# A nanobody on the helical face of a phasin

The surface covered by this nanobody lay on a phasin protein from Methylobacteriaceae and was almost entirely helical. One stretch mixed acidic side chains with leucines and a tyrosine. Beyond a loop bearing an arginine came a second, with methionines and alanines followed by polar and charged residues. All structures and binding outcomes here were predictions, with no measured affinity behind them.

Target sequence: MSVETLRQQGADACRAYFAELGDDFTELTAAGRGDMVMMALTARAITSASEAVGIHDAANMQTFAEGFVKQANAEIQVLRGKLLITPTLNRCRTL

Starting nanobody: DVQLQASGGGSVQAGGSLRLSCVASQNLGSNVLLGWYRQVPGSQRERVALIFGEITNYAGSVEGRFTISRDNAKNSIYLQMNNLKPEDSAVYYCRALLRRSYWGQGTQVTVSS

Predicted starting complex, target first:
Amino acid sequence: MSVETLRQQGADACRAYFAELGDDFTELTAAGRGDMVMMALTARAITSASEAVGIHDAANMQTFAEGFVKQANAEIQVLRGKLLITPTLNRCRTL
Amino acid sequence: DVQLQASGGGSVQAGGSLRLSCVASQNLGSNVLLGWYRQVPGSQRERVALIFGEITNYAGSVEGRFTISRDNAKNSIYLQMNNLKPEDSAVYYCRALLRRSYWGQGTQVTVSS
């Protein structure tokens, strides 16, 4: 399997994860905690890599996880852009 | 799948304390985003506290009064609530961000004047 194919598999796993949790990540990002969202996504990348390629193949794990994290950064940038342009998605609470 | 069981709610007078517990049906691992949320009827569920490893985050309305913690050996998440106020009355839910978002059933906290 090529490095690029494996990196793409990591990105695809990230898209699937984001599709499942996107509304939750939007809420946390709007609350100014995008840093905690990225930490959770980075930890998920490692877990997804171990599930896909196994813990004994460090190079392939790293390649998969890099694809995942690159996609996670892209997804977060899209979310941040939406929050600036469509304020109705930005639920600011004064509690 | 993962089940979360929240407990420890109850009725207290203002200024009192409660400790909420949330037990997971399996080991959650060390690098997961965990939290407590609360909801009053007719409102959206709101974030109260988050924890990732040793990093914590609190809603401004509870900072300094509430403390989130976890015990990995017991698969448990805690919320220590001190100096409780009537506006803290809500159903409290624990949450774990794993392969998907898992939520506890909720535990009622009622704070009287």

Residues were numbered sequentially along each chain, without an antibody numbering scheme. Each mutant was built on the best design so far, called the parent, and compared with it. The starting nanobody had no reliable pose on the target.

## The CDR loops across the two helical stretches

The first mutant carried leucine in place of Ile55 in CDR2, and computed binding went up. The nanobody now settled into a defined pose, with Leu55 against the target's Met36 and Met39. Flexible methionines make good partners for an aliphatic side chain, although that did not explain why leucine should outdo its isomer. This mutant became the parent.

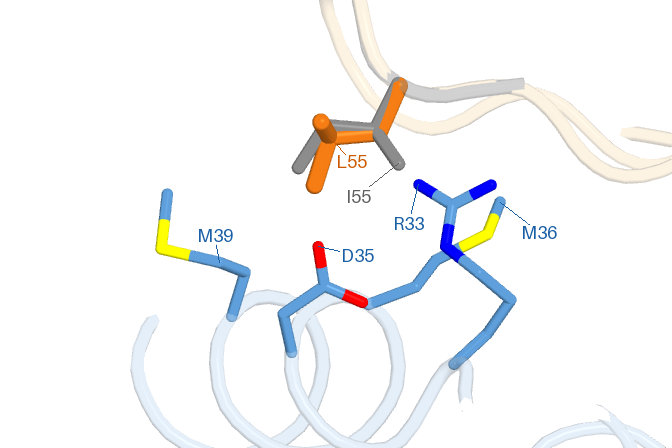
Leucine in place of Ile55 near target Arg33, Asp35, Met36 and Met39, with the old binder laid onto the new pose; in close-ups the old side chain is gray, the new one orange and the target's residues blue. Dashes in these pictures mark polar contacts in a single prediction; the description keeps to bonds found in a majority of the models.

Aspartate in place of Asn31, lysine in place of Ile51, tyrosine in place of Phe52 and glycine in place of Ser101 were together predicted to weaken binding severely. No dependable pose remained. In the parent, Phe52 had rested on the target's Met39, Ala40 and Ala43, and Ser101 had hydrogen-bonded to target Glu20. Adding polarity at the nonpolar patch or removing the serine hydroxyl could each have contributed.

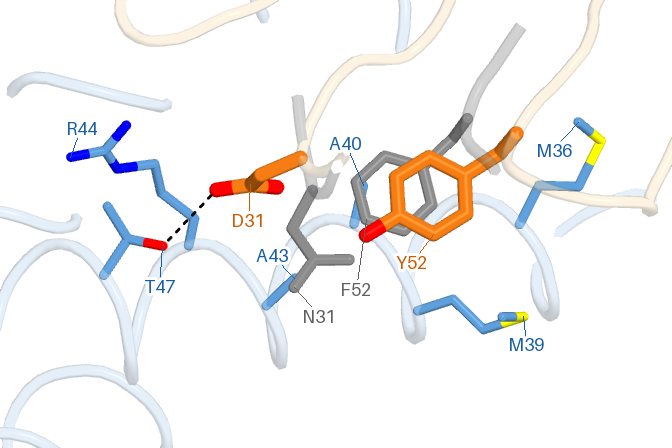
Tyrosine in place of Phe52 and aspartate in place of Asn31, with target Met39, Ala40, Ala43, Arg44 and Thr47.

Tryptophan in place of Leu97, in CDR3, left computed binding about level. The indole lay against the target's Tyr17 and Leu21, as the leucine had, while binder Asn31 lost its contact with target Ala43 and Ser101 lost its backbone hydrogen bond. The site evidently had room for a large ring but offered it no new partner. The parent stayed.

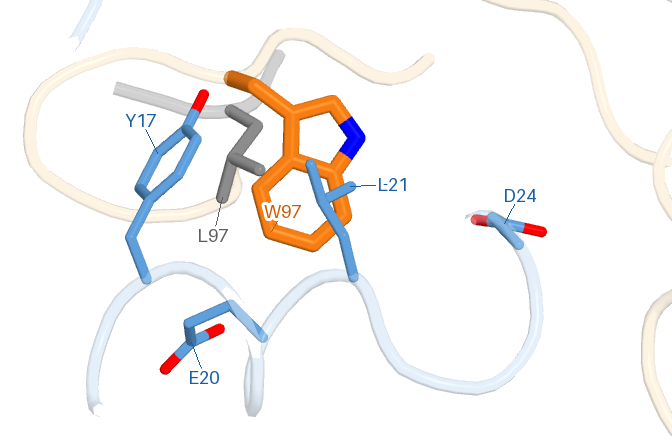
Tryptophan in place of Leu97, beside target Tyr17, Glu20, Leu21 and Asp24.

A mutant with glutamate in place of Leu33, tyrosine in place of Leu55, glutamine in place of Leu97 and proline in place of Leu98 was computed to be highly unfavorable. It could not be placed reliably on the target. Leu55 and Leu97 had both covered nonpolar surface, and Leu33 had grazed the target's Leu21, Phe25 and Met36. A charge near those residues would probably be costly, but the edits could not be separated.

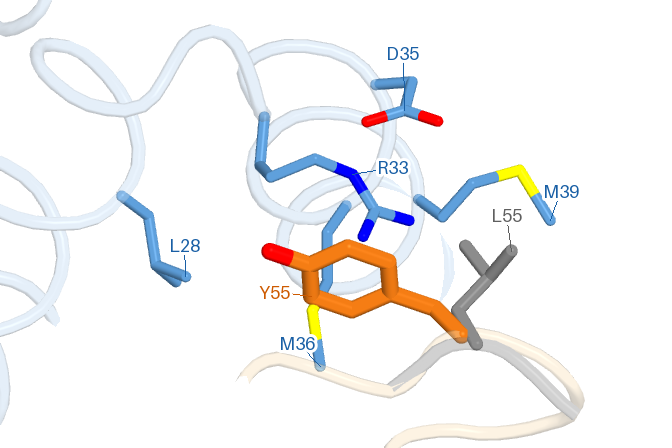
Tyrosine in place of Leu55, laid onto the parent's pose near target Arg33, Asp35, Met36 and Met39.

With aspartate in place of Asn31, leucine in place of Phe52, valine in place of Leu55 and threonine in place of Asn57, predicted binding hardly changed. The pose, however, shifted. Asp31 formed a salt bridge with target Arg44 and a hydrogen bond to Thr47. Leu52 moved onto the target's Phe25 and Leu28 while keeping Ala40, Val55 met Arg33, Met36 and Val37, and Thr57 lay against Glu27 and Leu28. The new arrangement seemed merely to trade one set of contacts for another, and it was not kept.

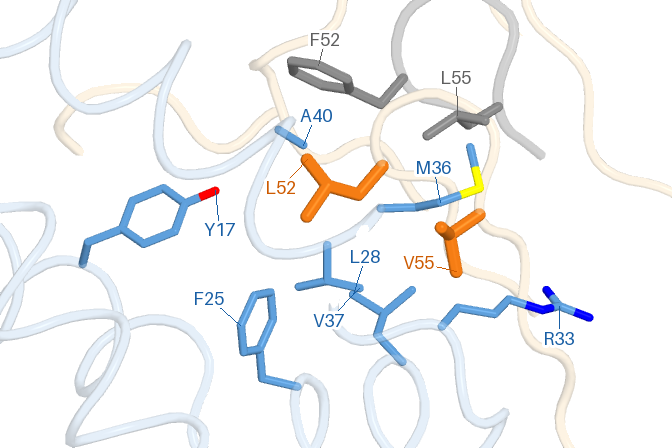
Leucine in place of Phe52 and valine in place of Leu55, among target Phe25, Leu28, Arg33, Met36, Val37 and Ala40.

Serine in place of Thr56 and proline in place of Leu98 also made little difference to computed binding. Position 56 held target Arg33 through a backbone hydrogen bond, which serine could make equally well. Pro98 gained a backbone bond to target Arg44, while Ser101 gave up one of its bonds to Glu20. The parent was retained, and proline at 98 looked unlikely to have caused the earlier loss of the pose on its own.

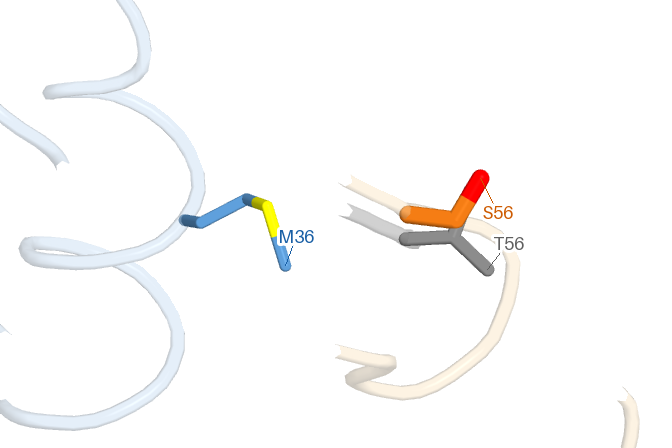
Serine in place of Thr56, near target Met36.

## The Arg33 loop and the acidic stretch

Asparagine in place of Leu55, with glutamate in place of Arg99, was predicted to strengthen binding. The contacts did not explain this. Asn55 kept target Met39 but let go of Met36, and Glu99 only brushed Tyr17 and Arg44, whereas Arg99 had formed a salt bridge with Glu51. Ser101 also lost its bonds to Glu20. Neither edit could be credited alone, and both passed into the new parent.

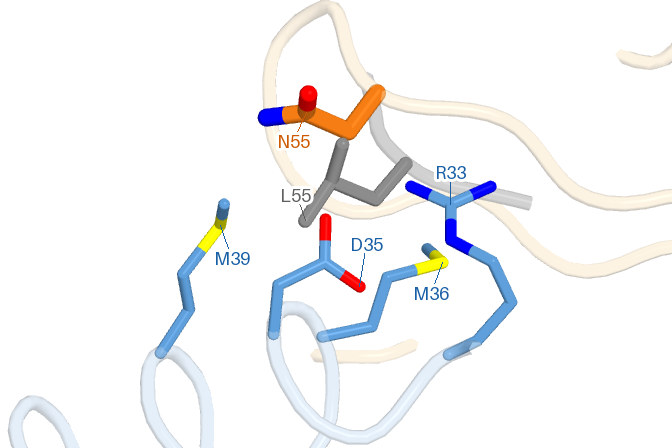
Asparagine in place of Leu55, with target Arg33, Asp35, Met36 and Met39.

Computed binding fell steeply with phenylalanine in place of Arg95 and lysine in place of Arg100. The mutant had no trustworthy pose. Arg95 had made a salt bridge with target Asp24, which a phenyl ring cannot replace, while Arg100 had only leaned on Glu20. Since lysine preserved the charge at 100, the edit at 95 was the likelier cause.

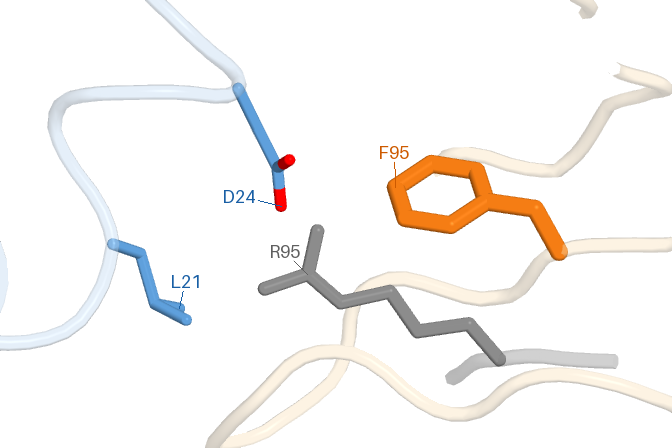
Phenylalanine in place of Arg95, facing target Leu21 and Asp24.

Valine in place of Leu97 was expected to enhance affinity. In this parent the leucine had touched only target Leu21, whereas valine reached Tyr17 as well. Elsewhere, binder Leu33 closed onto Leu21, Arg95 added a salt bridge with Glu20, and Asn55 gained a hydrogen bond to Arg33. Because tryptophan had been tolerated, simple crowding was an unlikely explanation; the compact valine may instead have seated the loop better. It was carried forward.

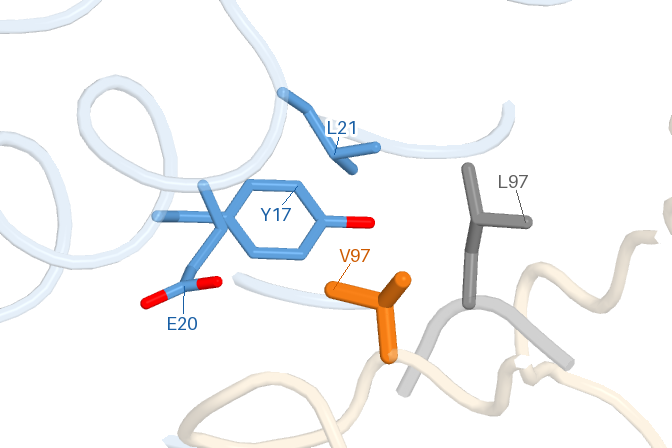
Valine in place of Leu97, against target Tyr17, Glu20 and Leu21.

Proline in place of Leu50, aspartate in place of Asn55, valine in place of Leu98 and leucine in place of Arg100 sent computed binding sharply down. The model no longer found a convincing pose. Leu50 had covered target Leu28, and a proline there might have distorted the strand leading into CDR2. Asp55 would also have put a negative charge near the target's Asp35. Either was plausible, but neither was tested alone.

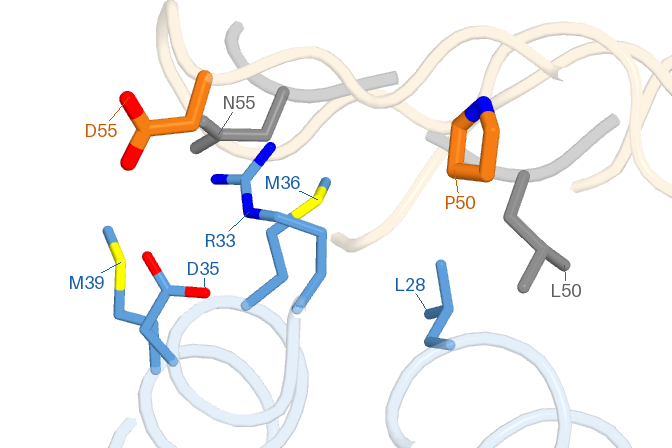
Aspartate in place of Asn55 and proline in place of Leu50, with target Leu28, Arg33, Asp35, Met36 and Met39.

## CDR2 beside Leu28

Threonine in place of Asn57, as a single edit, was predicted to weaken binding. Threonine kept the contact with target Leu28 and added Met36, but nearby Asn55 lost its hydrogen bond to Arg33. In this parent, the extra nonpolar contact apparently did not make up for that disturbance.

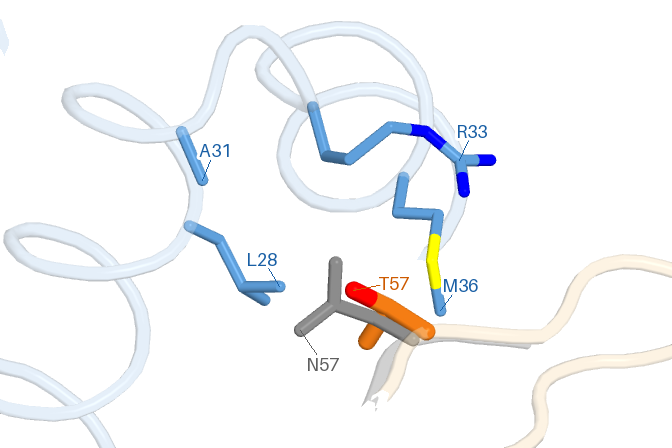
Threonine in place of Asn57, among target Leu28, Ala31, Arg33 and Met36.

Pairing aspartate in place of Gly29 with threonine in place of Asn57 was likewise computed to be unfavorable. Position 29, in CDR1, made no lasting contact with the target before or after. Thr57 again touched Leu28 and Met36, and the bond from Asn55 again disappeared, so the threonine probably accounted for the result. The parent stood.

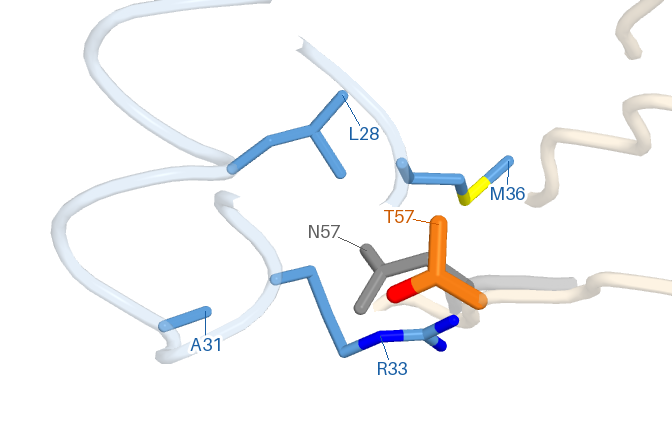
Threonine in place of Asn57 in the double mutant, near target Leu28, Arg33 and Met36.

## The methionine patch and the contacts around Glu20

Valine in place of Phe52, arginine in place of Thr56, glycine in place of Arg95 and aspartate in place of Ser101 were expected to reduce affinity greatly. No reliable pose survived. Glycine removed the side chain that had bridged the target's Glu20 and Asp24, and Asp101 brought a like charge to a position that had hydrogen-bonded to Glu20. Valine may also have been too short to cover Met39, Ala40 and Ala43. The blame could not be apportioned.

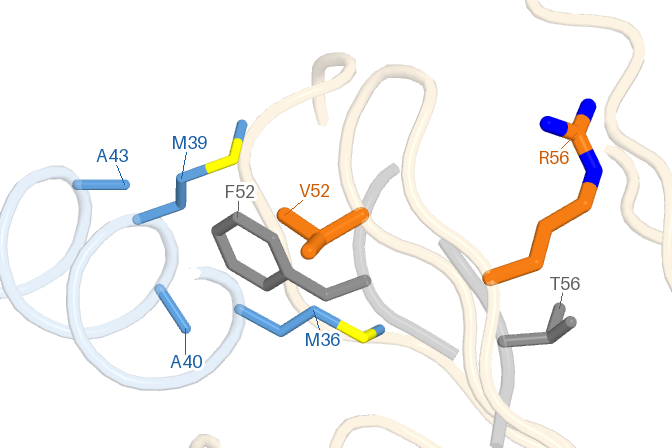
Valine in place of Phe52 and arginine in place of Thr56, with target Met36, Met39, Ala40 and Ala43.

Isoleucine in place of Leu50 and asparagine in place of Ser101 brought a large drop in computed binding. Ile50 added target Met36 to its contact with Leu28, and Asn101 bonded to the backbone of Glu20 and touched Leu21. However, three contacts gave way elsewhere: binder Leu33 with Leu21, Asn55 with Arg33, and Arg95 with the Glu20 backbone. These modest edits seemed to have gained local contacts at their neighbors' expense.

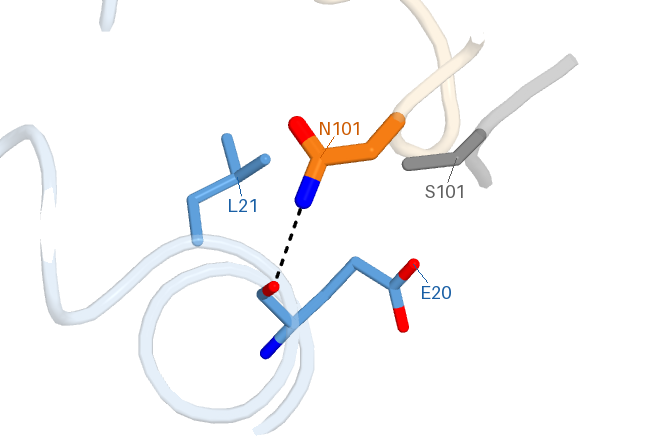
Asparagine in place of Ser101, beside target Glu20 and Leu21.

On its own, tyrosine in place of Phe52 was predicted to weaken binding markedly. The ring still lay on the target's Met39 and Ala40 and gained a hydrogen bond to the Met39 backbone, but it no longer touched Ala43. Burying a hydroxyl on this nonpolar patch probably cost more than the bond returned. The same edit may have contributed to the earlier loss of the pose in the mutant that shared it.

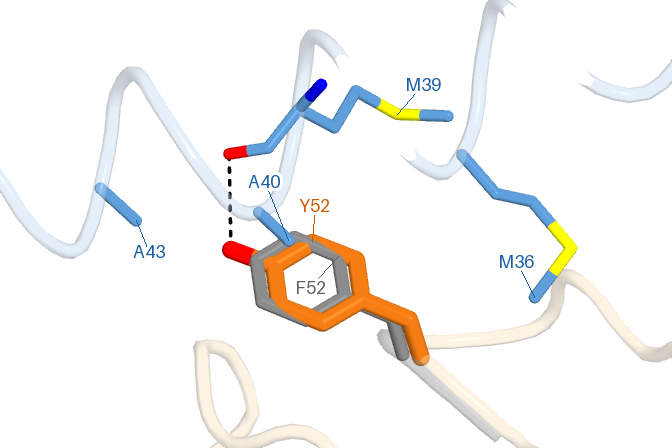
Tyrosine in place of Phe52, over target Met36, Met39, Ala40 and Ala43.

Computed binding went up with aspartate in place of Gly29, leucine in place of Phe52, valine in place of Ala59 and arginine in place of Leu98. Leu52 kept a purely nonpolar contact with the target's Met39 and Ala40. Arg98 exchanged a backbone bond to Arg44 for a salt bridge with Glu51, while Asp29 and Val59 made no steady contact. Binder Asn31 picked up Thr47 and Val97 picked up Glu20, although Asn55 released Arg33 and Met36. The salt bridge was an appealing explanation, but no mutant isolated it. All four edits entered the parent.

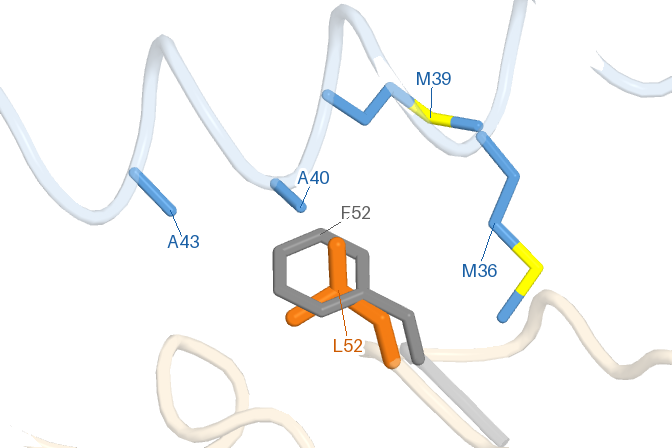
Leucine in place of Phe52, with target Met36, Met39, Ala40 and Ala43.

In this new background, threonine in place of Asn57 left predicted affinity essentially unchanged. Thr57 again added target Met36, while binder Leu50 slipped off Leu28. Asn55 now had no bond to Arg33 to lose, which may be why the earlier penalty did not recur. Asparagine was kept.

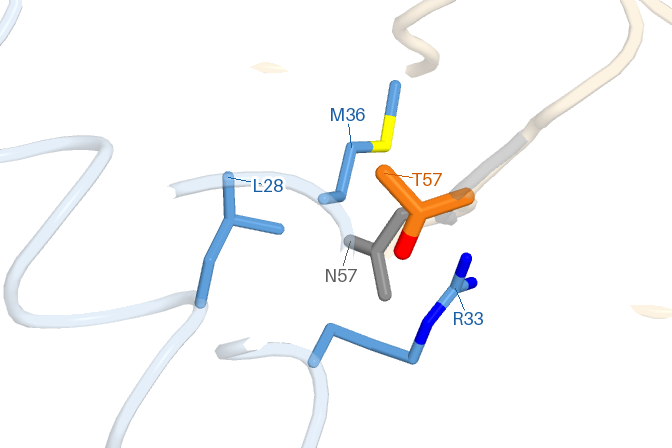
Threonine in place of Asn57, near target Leu28, Arg33 and Met36.

Leucine in place of Val97 was computed to be strongly unfavorable. Valine had touched the target's Tyr17, Glu20 and Leu21, but leucine held only Leu21. Although Arg98 gained a backbone bond to Arg44, binder Asn31 left Thr47, Leu33 left Leu21, and Arg95 lost its bond to the Glu20 backbone. This supported the idea that valine helped seat the residues around it.

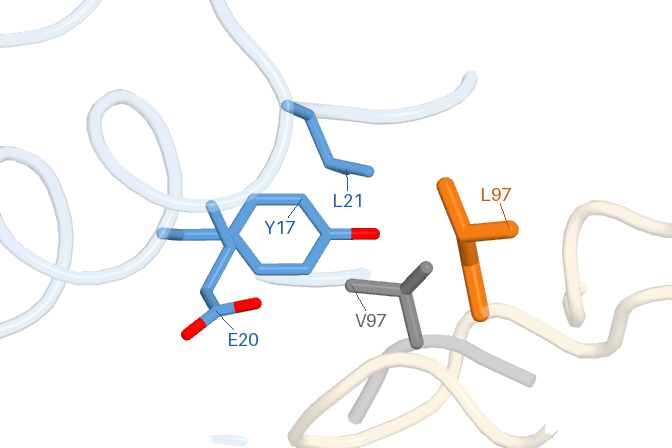
Leucine in place of Val97, with target Tyr17, Glu20 and Leu21.

## The whole interface

The best design was therefore the last parent, which differed from the start by Asp29, Leu52, Asn55, Val59, Val97, Arg98 and Glu99. Its predicted binding was far stronger than that of the starting nanobody, and its interface was modelled with confidence.

Final nanobody: DVQLQASGGGSVQAGGSLRLSCVASQNLDSNVLLGWYRQVPGSQRERVALILGENTNYVGSVEGRFTISRDNAKNSIYLQMNNLKPEDSAVYYCRAVRERSYWGQGTQVTVSS

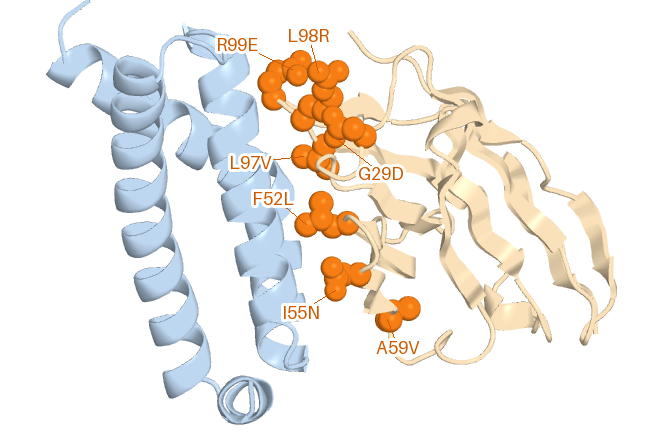
The final complex, with the target pale blue, the binder pale orange and the side chains that differ from the start as orange spheres.

The predictions favored nonpolar side chains of the right shape on the target's hydrophobic patches. The clearest case was valine at binder position 97, against Tyr17 and Leu21, with Leu33 alongside. Position 52 suited leucine or phenylalanine over Met39 and Ala40, and Leu50 and Asn57 covered target Leu28. Position 55 accepted leucine or asparagine beside Met39, while position 56 held Arg33 through its backbone.

The target's acidic residues were met by positive charges and hydrogen-bond donors: Arg95 at Glu20 and Asp24, Ser101 at Glu20, and Arg98 at Glu51. The framework contributed too, with Tyr37 at Asp24 and Arg47 at Glu27, though neither was ever edited.

The predictions argued most directly against tyrosine at 52 and a return to leucine at 97, and threonine at 57 never helped. Every mutant that replaced Arg95, Leu50 or Ser101 was computed to bind far more weakly, although always in company with other edits. Above all, the models favored side chains that left their neighbors' contacts with the target well seated, since an extra contact at the edited position often brought no predicted gain.